# Editing a nanobody against a DUF5348 protein

The target was a DUF5348 domain-containing protein from Eubacteriales.

Target sequence, possibly a single domain: MITGVLKTGSGSDIYITGDNSPNNISIRSGQYLYLAVRDCWIPVIIRYSPQTGDWVFQNLENINVNGQKVMLKS

Starting nanobody, numbered sequentially: QVQLAESGGGLVQPGGSLRLSCSASGGTDGIFVVGWYRQAPGKQRELVASIYLIISDYTNYADSVKGRFTISRDNVEKRVYLEMNNLKPEDTAVYYCNALDPEHEYWGQGTQVTVSS

A model of the two together, with the target as the first chain:
């Protein structure tokens, strides 16, 4: 289990900066994550749109993914 | 695999109402979110509303439809509905049901909604 904050990088890069993790975790389009909403973790699929150049959570596309608290289960 | 079917589209006058239905068949147990997207001619497909299938249901709406559209589900019939009220010409589009499980994304074939004076 890895928790941290999503950060968009240059170009199409996106990664998780862990709370106490020494390394960033790269994220790929189509990856299954959990998003912190209020007091709950909800499942999301993160996706890169080449048409818009934006990262979005599928079915939750009005949220800016940069800065969101997420969890990656392993 | 999961198959989605939309119904309830049609022609309606401005200010009118429609209710879309999305039914799912096949191995649906892993589906955690259902959404409605729409695509007008010459435009990109856009999210209209979504509902997470958790115990207290978490919903999300595009700004353009807030207060007019309501997404809901029926756990017994395993259907998701989009109630569209106070319809406007700019709501004219093909509306698609979308569902996610951790491994796959599923789309319906679409239902036409036309709002014309």
């Amino acid at each position: 289990m890895i928790t941290g904050v999503l950060k968009t990088g240059s170009g199409s890069d996106i990664y998780i900066t862990g709370d106490n993790s020494p390394n960033n975790i790269s994220i790929r389009s189509g990856q299954y994550l959990y998003l912190a909403v209020r007091d709950c973790w909800i499942p999301v699929i993160i996706r890169y749109s080449p048409q818009t150049g934006d990262w979005v959570f599928q079915n939750l596309e009005n949220i800016n993914v940069n800065g969101q608290k997420v969890m990656l289960k392993s | 695999q999961v198959q989605l079917a939309e119904s309830g589209g049609g022609l309606v006058q401005p200010g009118g109402s429609l209710r879309l239905s999305c039914s799912a068949s096949g191995g649906t147990d892993g589906i955690f979110v259902v959404g409605w997207y729409r695509q007008a001619p010459g435009k990109q497909r856009e999210l209209v509303a979504s509902i997470y299938l958790i115990i207290s249901d978490y919903t999300n709406y595009a700004d353009s439809v807030k207060g007019r559209f309501t997404i809901s589900r029926d756990n017994v019939e395993k259907r998701v509905y989009l109630e569209m009220n106070n319809l406007k010409p700019e709501d004219t589009a093909v509306y698609y049901c979308n569902a996610l499980d951790p491994e796959h994304e599923y789309w319906g074939q679409g239902t036409q909604v036309t709002v014309s004076s």

None of these binders was made or tested; all structures and binding effects are predictions.

## V33F/Y52S/Y58P

In the starting nanobody, Val33 touched the target's Asn59, Tyr52 lay against Ile42 and Pro43 while hydrogen-bonding to Pro43's backbone, and Tyr58 covered Val37 and Ile42. With these edits, predicted recognition deteriorated sharply, leaving no reliable binding mode. Removing both CDR2 rings probably uncovered a hydrophobic patch. The start remained the parent, the best design so far and the base for further edits.

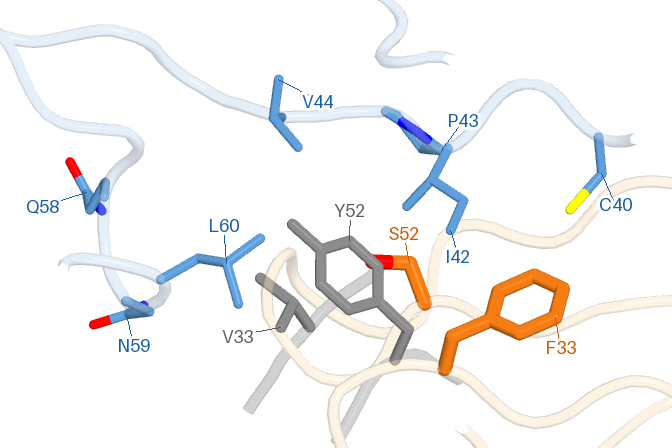
Y52S and V33F near target Ile42, Pro43 and Asn59, with old side chains gray, new ones orange and target residues blue. These views use one predicted model apiece and draw its polar contacts as dashes; the text goes by what most predictions agree on, which may be fewer bonds.

## G35Y/S50D/I54V

The binder's Gly35 and Ser50 both hydrogen-bonded to the target's Asn59, while Ile54 had no steady partner. Predicted binding was much weaker than the parent's, and the model could not place the nanobody. Larger side chains may have crowded Asn59.

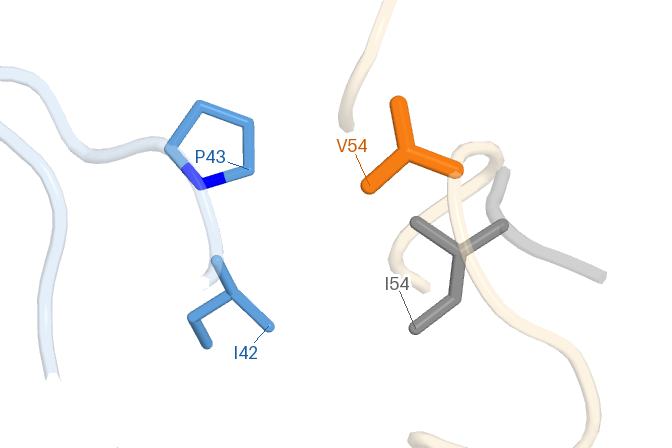
I54V, overlaid on the parent's pose, near target Ile42 and Pro43.

## F32L/Y58I

Phe32, in CDR1, rested against the target's Tyr32, Pro43 and Ile45, and Tyr58 against Val37 and Ile42. The computed outcome was a loss, with no dependable pose. Both replacements were hydrophobic, so ring shape may have mattered more than greasiness alone.

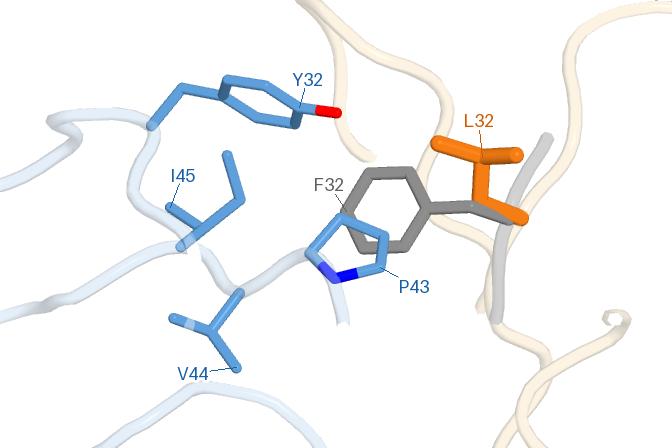
F32L, overlaid on the parent's pose, near target Tyr32, Pro43 and Ile45.

## F32V/Y58V

Here valines replaced the same rings, which covered the target's Pro43, Ile42 and their neighbours. Modelled binding worsened greatly, and the pose was again uncertain. Valine was probably too short to span either surface.

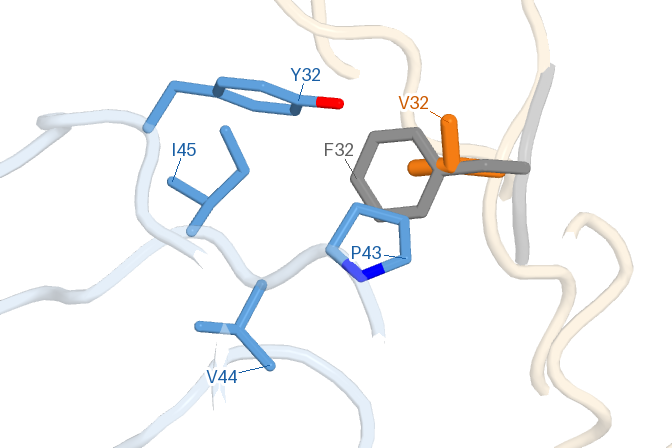
F32V, overlaid on the parent's pose, near target Tyr32, Pro43 and Ile45.

## F32I/S50T/N98Q

Alongside Phe32 at the target's Pro43, these edits changed Ser50 and Asn98, both hydrogen-bonded to the target's Asn59. I'd call this a heavy loser for predicted binding. No convincing complex emerged; even an extra carbon may have been hard to fit around Asn59.

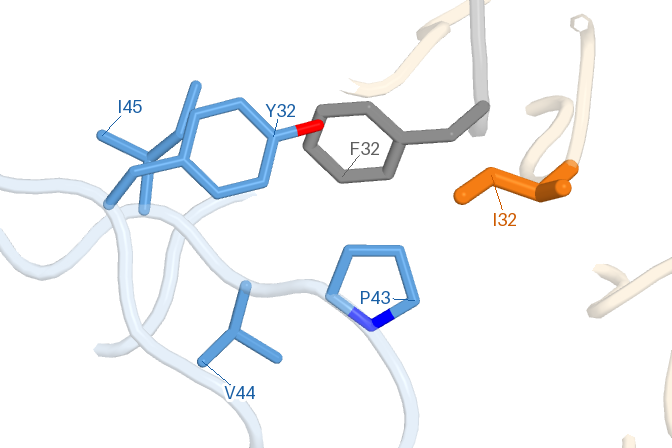
F32I near target Tyr32, Pro43 and Ile45.

## Y52I/N98M/L100F

The binder's Tyr52 met the target's Ile42 and Pro43, Asn98 bonded to Asn59, and Leu100 touched Ile45 and Gln58. Predicted engagement was severely impaired, with no settled pose. Methionine could not reproduce the amide's hydrogen bond, though no edit could be blamed individually.

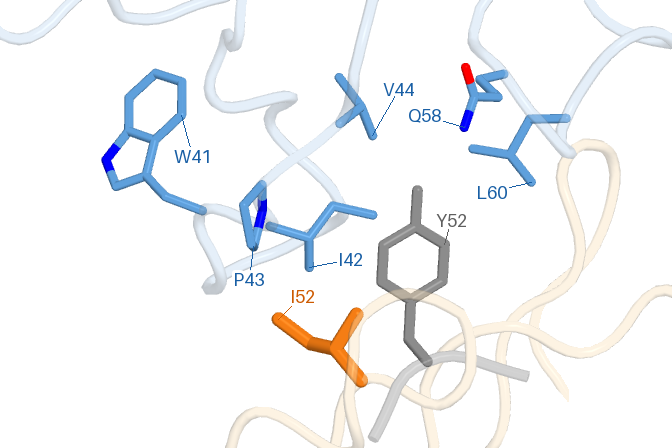
Y52I near target Ile42, Pro43 and Leu60.

## G35P/Y52K

Gly35 used its backbone to bond with the target's Asn59, and Tyr52 covered Ile42 and Pro43. Predicted recognition fell steeply, and the binder's position became unclear. Proline lacks a backbone NH and can distort a strand, while lysine likely brought charge to a nonpolar surface.

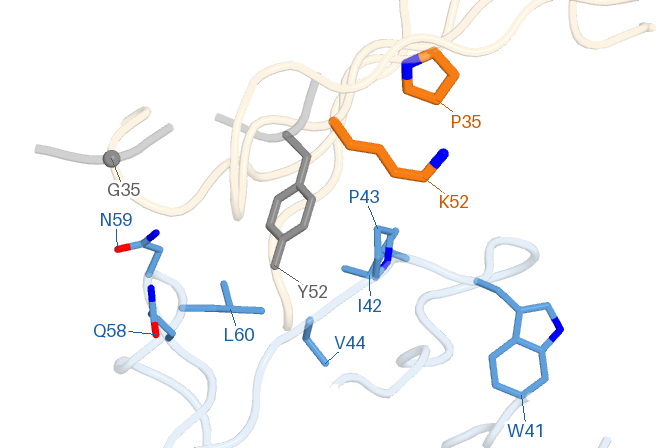
Y52K and G35P near target Ile42, Pro43 and Asn59.

## V33I/L100Y

The binder's Val33 sat against the target's Asn59, and Leu100 against Ile45 and Gln58. With these edits in place, expected binding was far weaker, without a trustworthy pose. Both added bulk where space may have been tight.

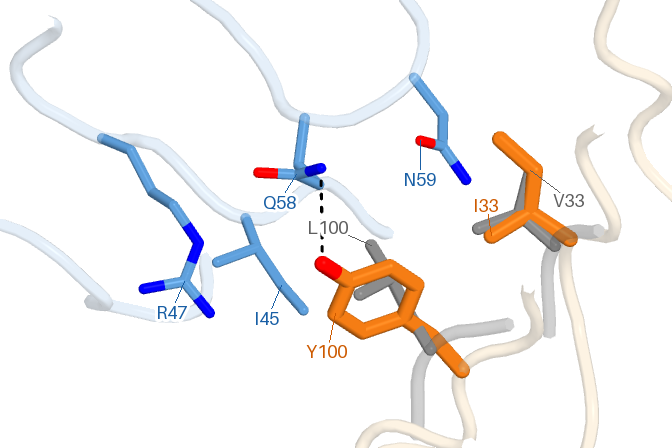
L100Y and V33I near target Ile45, Gln58 and Asn59.

## Y58F/D101T

Tyr58 covered the target's Val37 and Ile42, while Asp101, in CDR3, only grazed Ile45. The predicted outcome was a gain, and this design became the parent. Phe58 kept those partners and added the target's Leu60; Thr101 still only brushed Ile45. Shedding a hydroxyl and a charge plausibly suited these hydrophobic surroundings, although the effects were not separated.

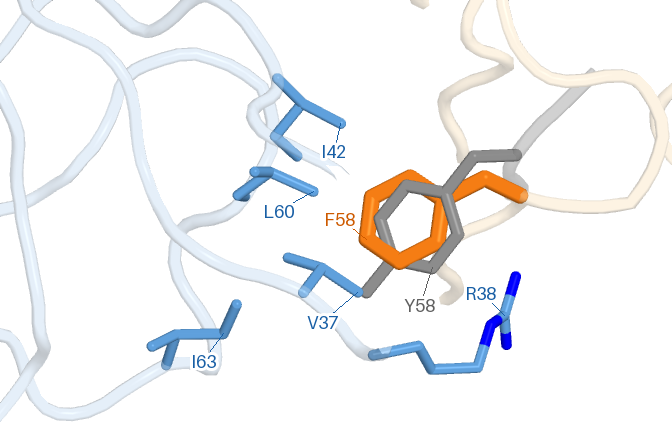
Y58F near target Val37, Ile42 and Leu60.

## F32W/E105Y

Phe32 touched the target's Tyr32, Pro43 and Ile45, and Glu105 hydrogen-bonded to Gln58. For this pair, computed binding worsened markedly, with no credible pose. Either large ring may have outgrown its space.

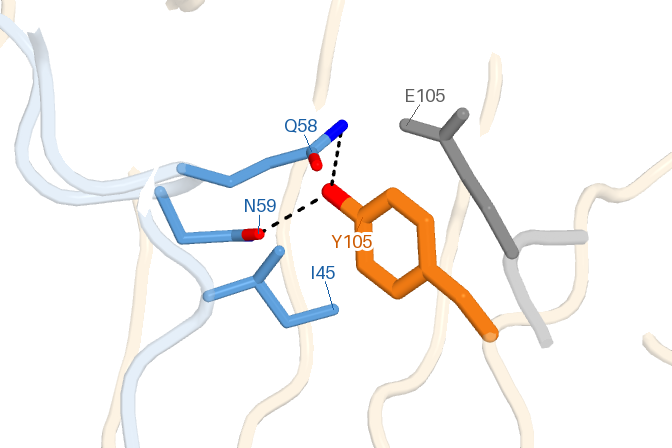
E105Y near target Ile45 and Gln58.

## F32Y/F58M

The parent's Phe32 lay over the target's Pro43 patch, and Phe58 over Val37, Ile42 and Leu60. On predicted binding, I'd rate this a big loser. The model found no firm placement, perhaps because of the added hydroxyl or because flexible methionine stood in poorly for a ring.

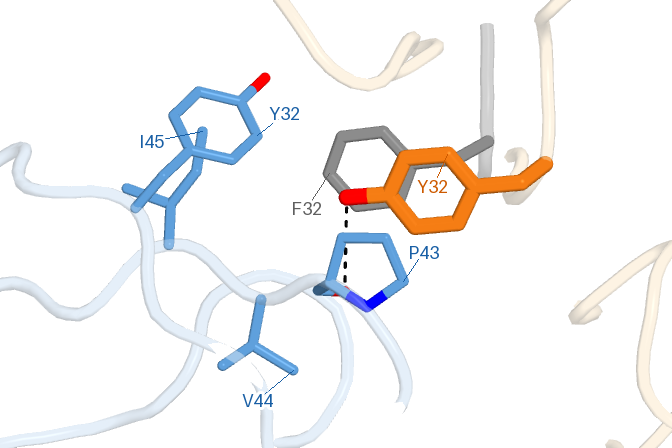
F32Y near target Tyr32, Pro43 and Ile45.

## I54T/N98P

In this parent, Ile54 touched the target's Pro43, and Asn98 hydrogen-bonded to Asn59. Modelled engagement was impaired. Thr54 and Pro98 hardly reached those partners, Tyr52 lost its bond to the target's Pro43 backbone, and Phe58 left Leu60. The binder's Tyr37 and Leu100 made new contacts with Asn59, apparently too little to compensate.

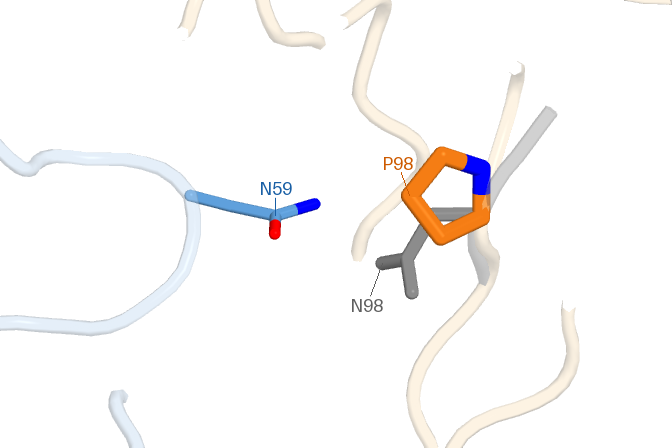
N98P beside target Asn59.

## F32Y/N98K/L100V

The binder's Phe32 and Leu100 shared the target's Ile45, while Asn98 bonded to Asn59. Predicted recognition deteriorated badly, and no pose was secure. Lysine may have been too long for asparagine's place, and valine too short for leucine's.

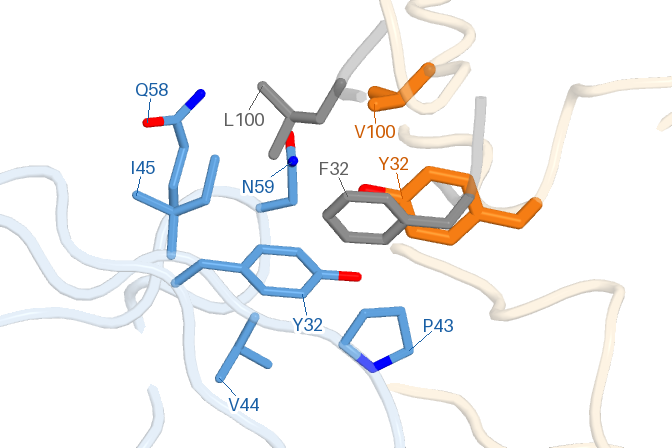
F32Y and L100V near target Tyr32, Ile45 and Gln58.

## F32Y/S50V/I55G

Phe32 contacted the target's Pro43 patch, Ser50 bonded to Asn59's backbone, and Ile55 leaned on Ile42. Expected binding was much weaker than the parent's, with the complex left uncertain. Valine may have crowded Asn59, while glycine removed a hydrophobic side chain.

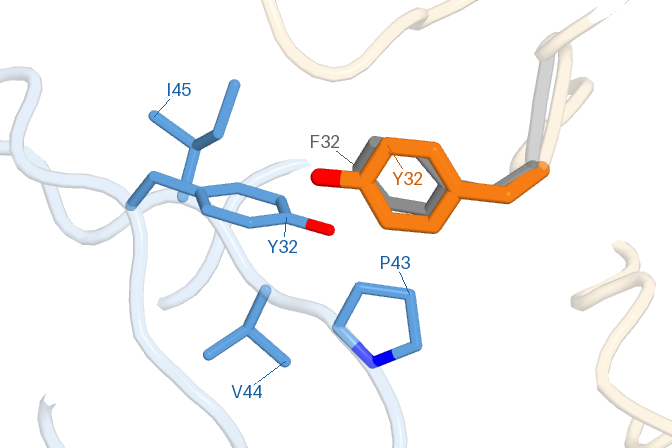
F32Y, overlaid on the parent's pose, near target Tyr32, Pro43 and Ile45.

## V33E/L100F

Val33 adjoined the target's Asn59, and Leu100 touched Ile45 and Gln58. The computed outcome was a large loss, with no reliable pose. A buried charge or an ill-fitting ring could account for it.

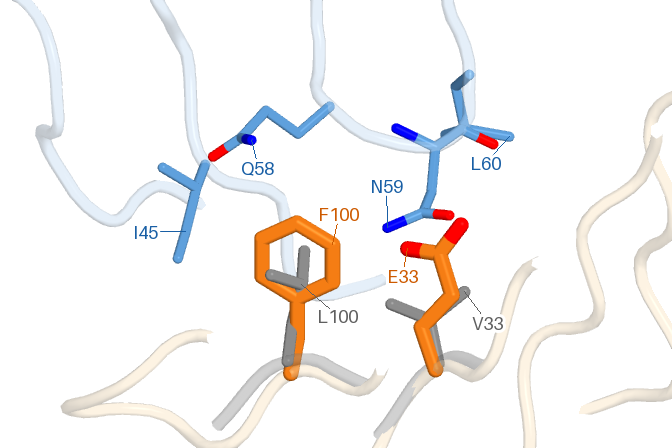
L100F and V33E, overlaid on the parent's pose, near target Ile45, Gln58 and Asn59.

## Y52I/I55M/P102W

Tyr52 touched the target's Ile42, Pro43 and Leu60 and bonded to Pro43's backbone. Ile55 met Ile42, and Pro102 met the target's Tyr32. For this trio, predicted binding improved greatly, making it the new parent.

The pose shifted. Trp102 lay against the target's Tyr34, Trp41, Met71 and Lys73, and its backbone hydrogen-bonded to Tyr34. Met55 reached Val37, Arg38, Cys40 and Ile42, while Ile52 retained Ile42 and Leu60. The added buried surface probably outweighed the lost bond to Pro43 and the lost contact between the binder's Phe32 and the target's Tyr32. Y52I had also appeared in a losing design, so its companions seemed to matter.

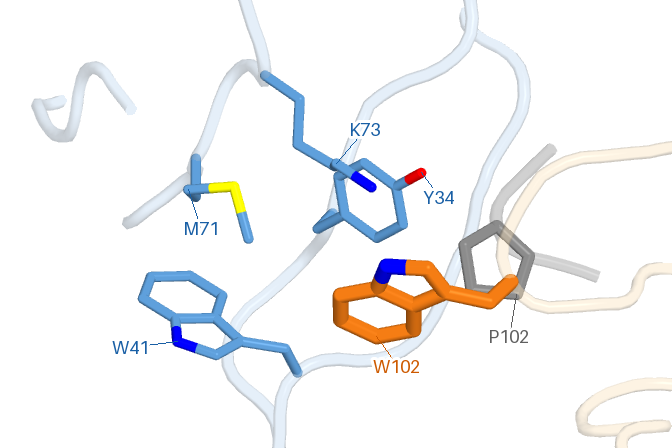
P102W, with the old binder overlaid on the new pose, near target Tyr34, Trp41, Met71 and Lys73.

## V33I/L100P/W102F

Val33 now only skimmed the target's Ile42, Pro43 and Asn59. Leu100 touched Pro43, Val44, Ile45 and Asn59, and Trp102 occupied its new patch. I'd call these edits a major loser for modelled binding. Ile33 settled against Ile42, Asn59 and Leu60, but Pro100 kept only Ile45, and Phe102 lost Trp41, Met71 and the backbone bond to Tyr34. CDR3's reduced coverage was the likely cost.

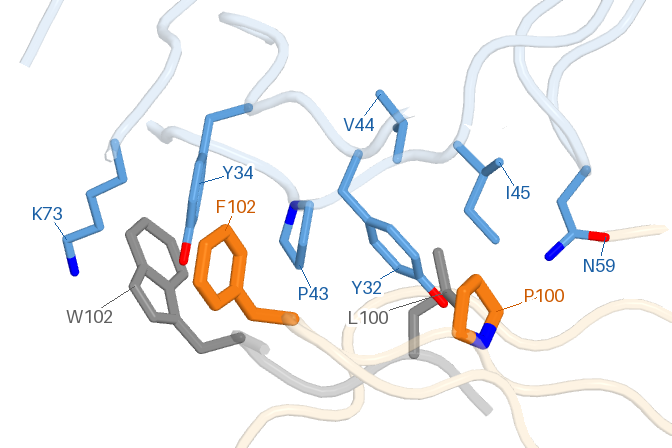
W102F and L100P near target Tyr34, Ile45 and Lys73.

## F32I/T101R/E105K

Phe32 touched the target's Pro43, Thr101's backbone bonded to the target's Tyr32, and Glu105 met Ile45 while hydrogen-bonding to Gln58. Predicted engagement was strongly impaired, leaving no clear pose. The new positive charges may have sat badly near the target's Arg47 and Lys73, and the Phe32 ring was gone too.

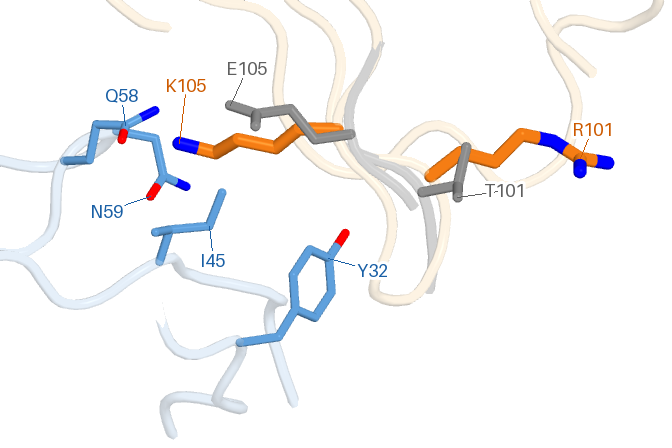
E105K and T101R, overlaid on the parent's pose, near target Tyr32, Ile45 and Gln58.

## S50G/E105L

Ser50 hydrogen-bonded to the backbone of the target's Asn59, and Glu105 touched Ile45 and bonded to Gln58. With these edits, predicted recognition improved, and both were kept. Gly50 scarcely met Asn59, and Leu105 retained only Ile45. The binder's Tyr37 traded its bond to Gln58's backbone for bonds to Asn59's backbone and Glu61. Glycine may have let the surfaces settle, and leucine likely suited Ile45, but the contacts did not fully explain the gain.

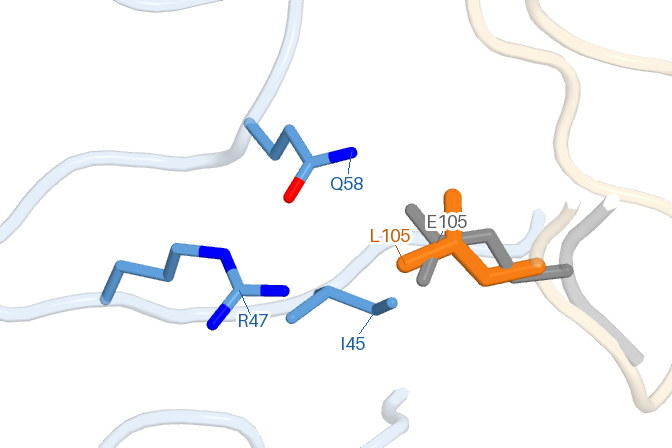
E105L near target Ile45, Arg47 and Gln58.

## The resulting nanobody

The best design carried S50G/Y52I/I55M/Y58F/D101T/P102W/E105L. It had a confidently modelled interface and was predicted to bind far better than the start.

Final sequence: QVQLAESGGGLVQPGGSLRLSCSASGGTDGIFVVGWYRQAPGKQRELVAGIILIMSDFTNYADSVKGRFTISRDNVEKRVYLEMNNLKPEDTAVYYCNALTWEHLYWGQGTQVTVSS

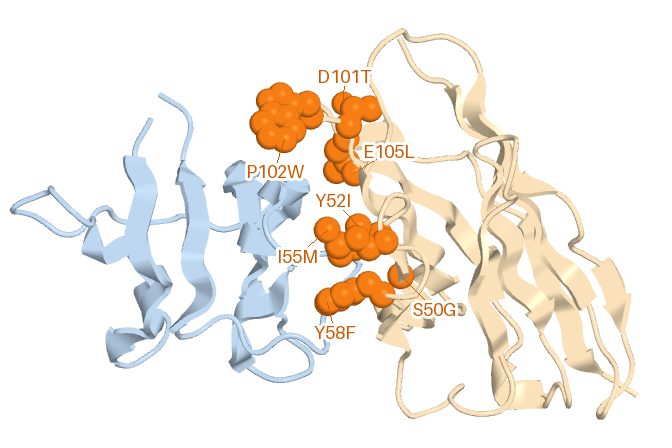
The final complex, with the target pale blue, the binder pale orange and changed side chains as orange spheres.

## What the target wants

The predictions favored hydrophobic coverage on both sides of the interface. In CDR2, Ile52, Ile54, Met55 and Phe58 together covered the target's Val37, Cys40, Ile42 and Leu60. In CDR3, Trp102 spanned the target's Tyr34, Trp41, Pro43 and Met71, while Leu100 and Leu105 met Ile45. Phe32 stayed against the target's Pro43; every design replacing it fared worse, though always alongside other edits.

Polar contacts completed the modelled fit. The binder's Tyr37 and Asn98 hydrogen-bonded to the target's loop around Asn59, Asn60 bonded to the backbone of Glu61 and Asn62, and the CDR3 backbone bonded to Tyr32 and Tyr34. The binder's Asp57 and Glu103 formed salt bridges with the target's Arg38 and Lys73.

The predictions favored keeping binder positions 33, 35 and 50 small, with asparagine at 98 and leucine at 100. They argued against crowding the target's Asn59, adding positive charge to CDR3, or giving up the rings at binder positions 32, 58 and 102. Because edits always came in groups, these remain inferred preferences.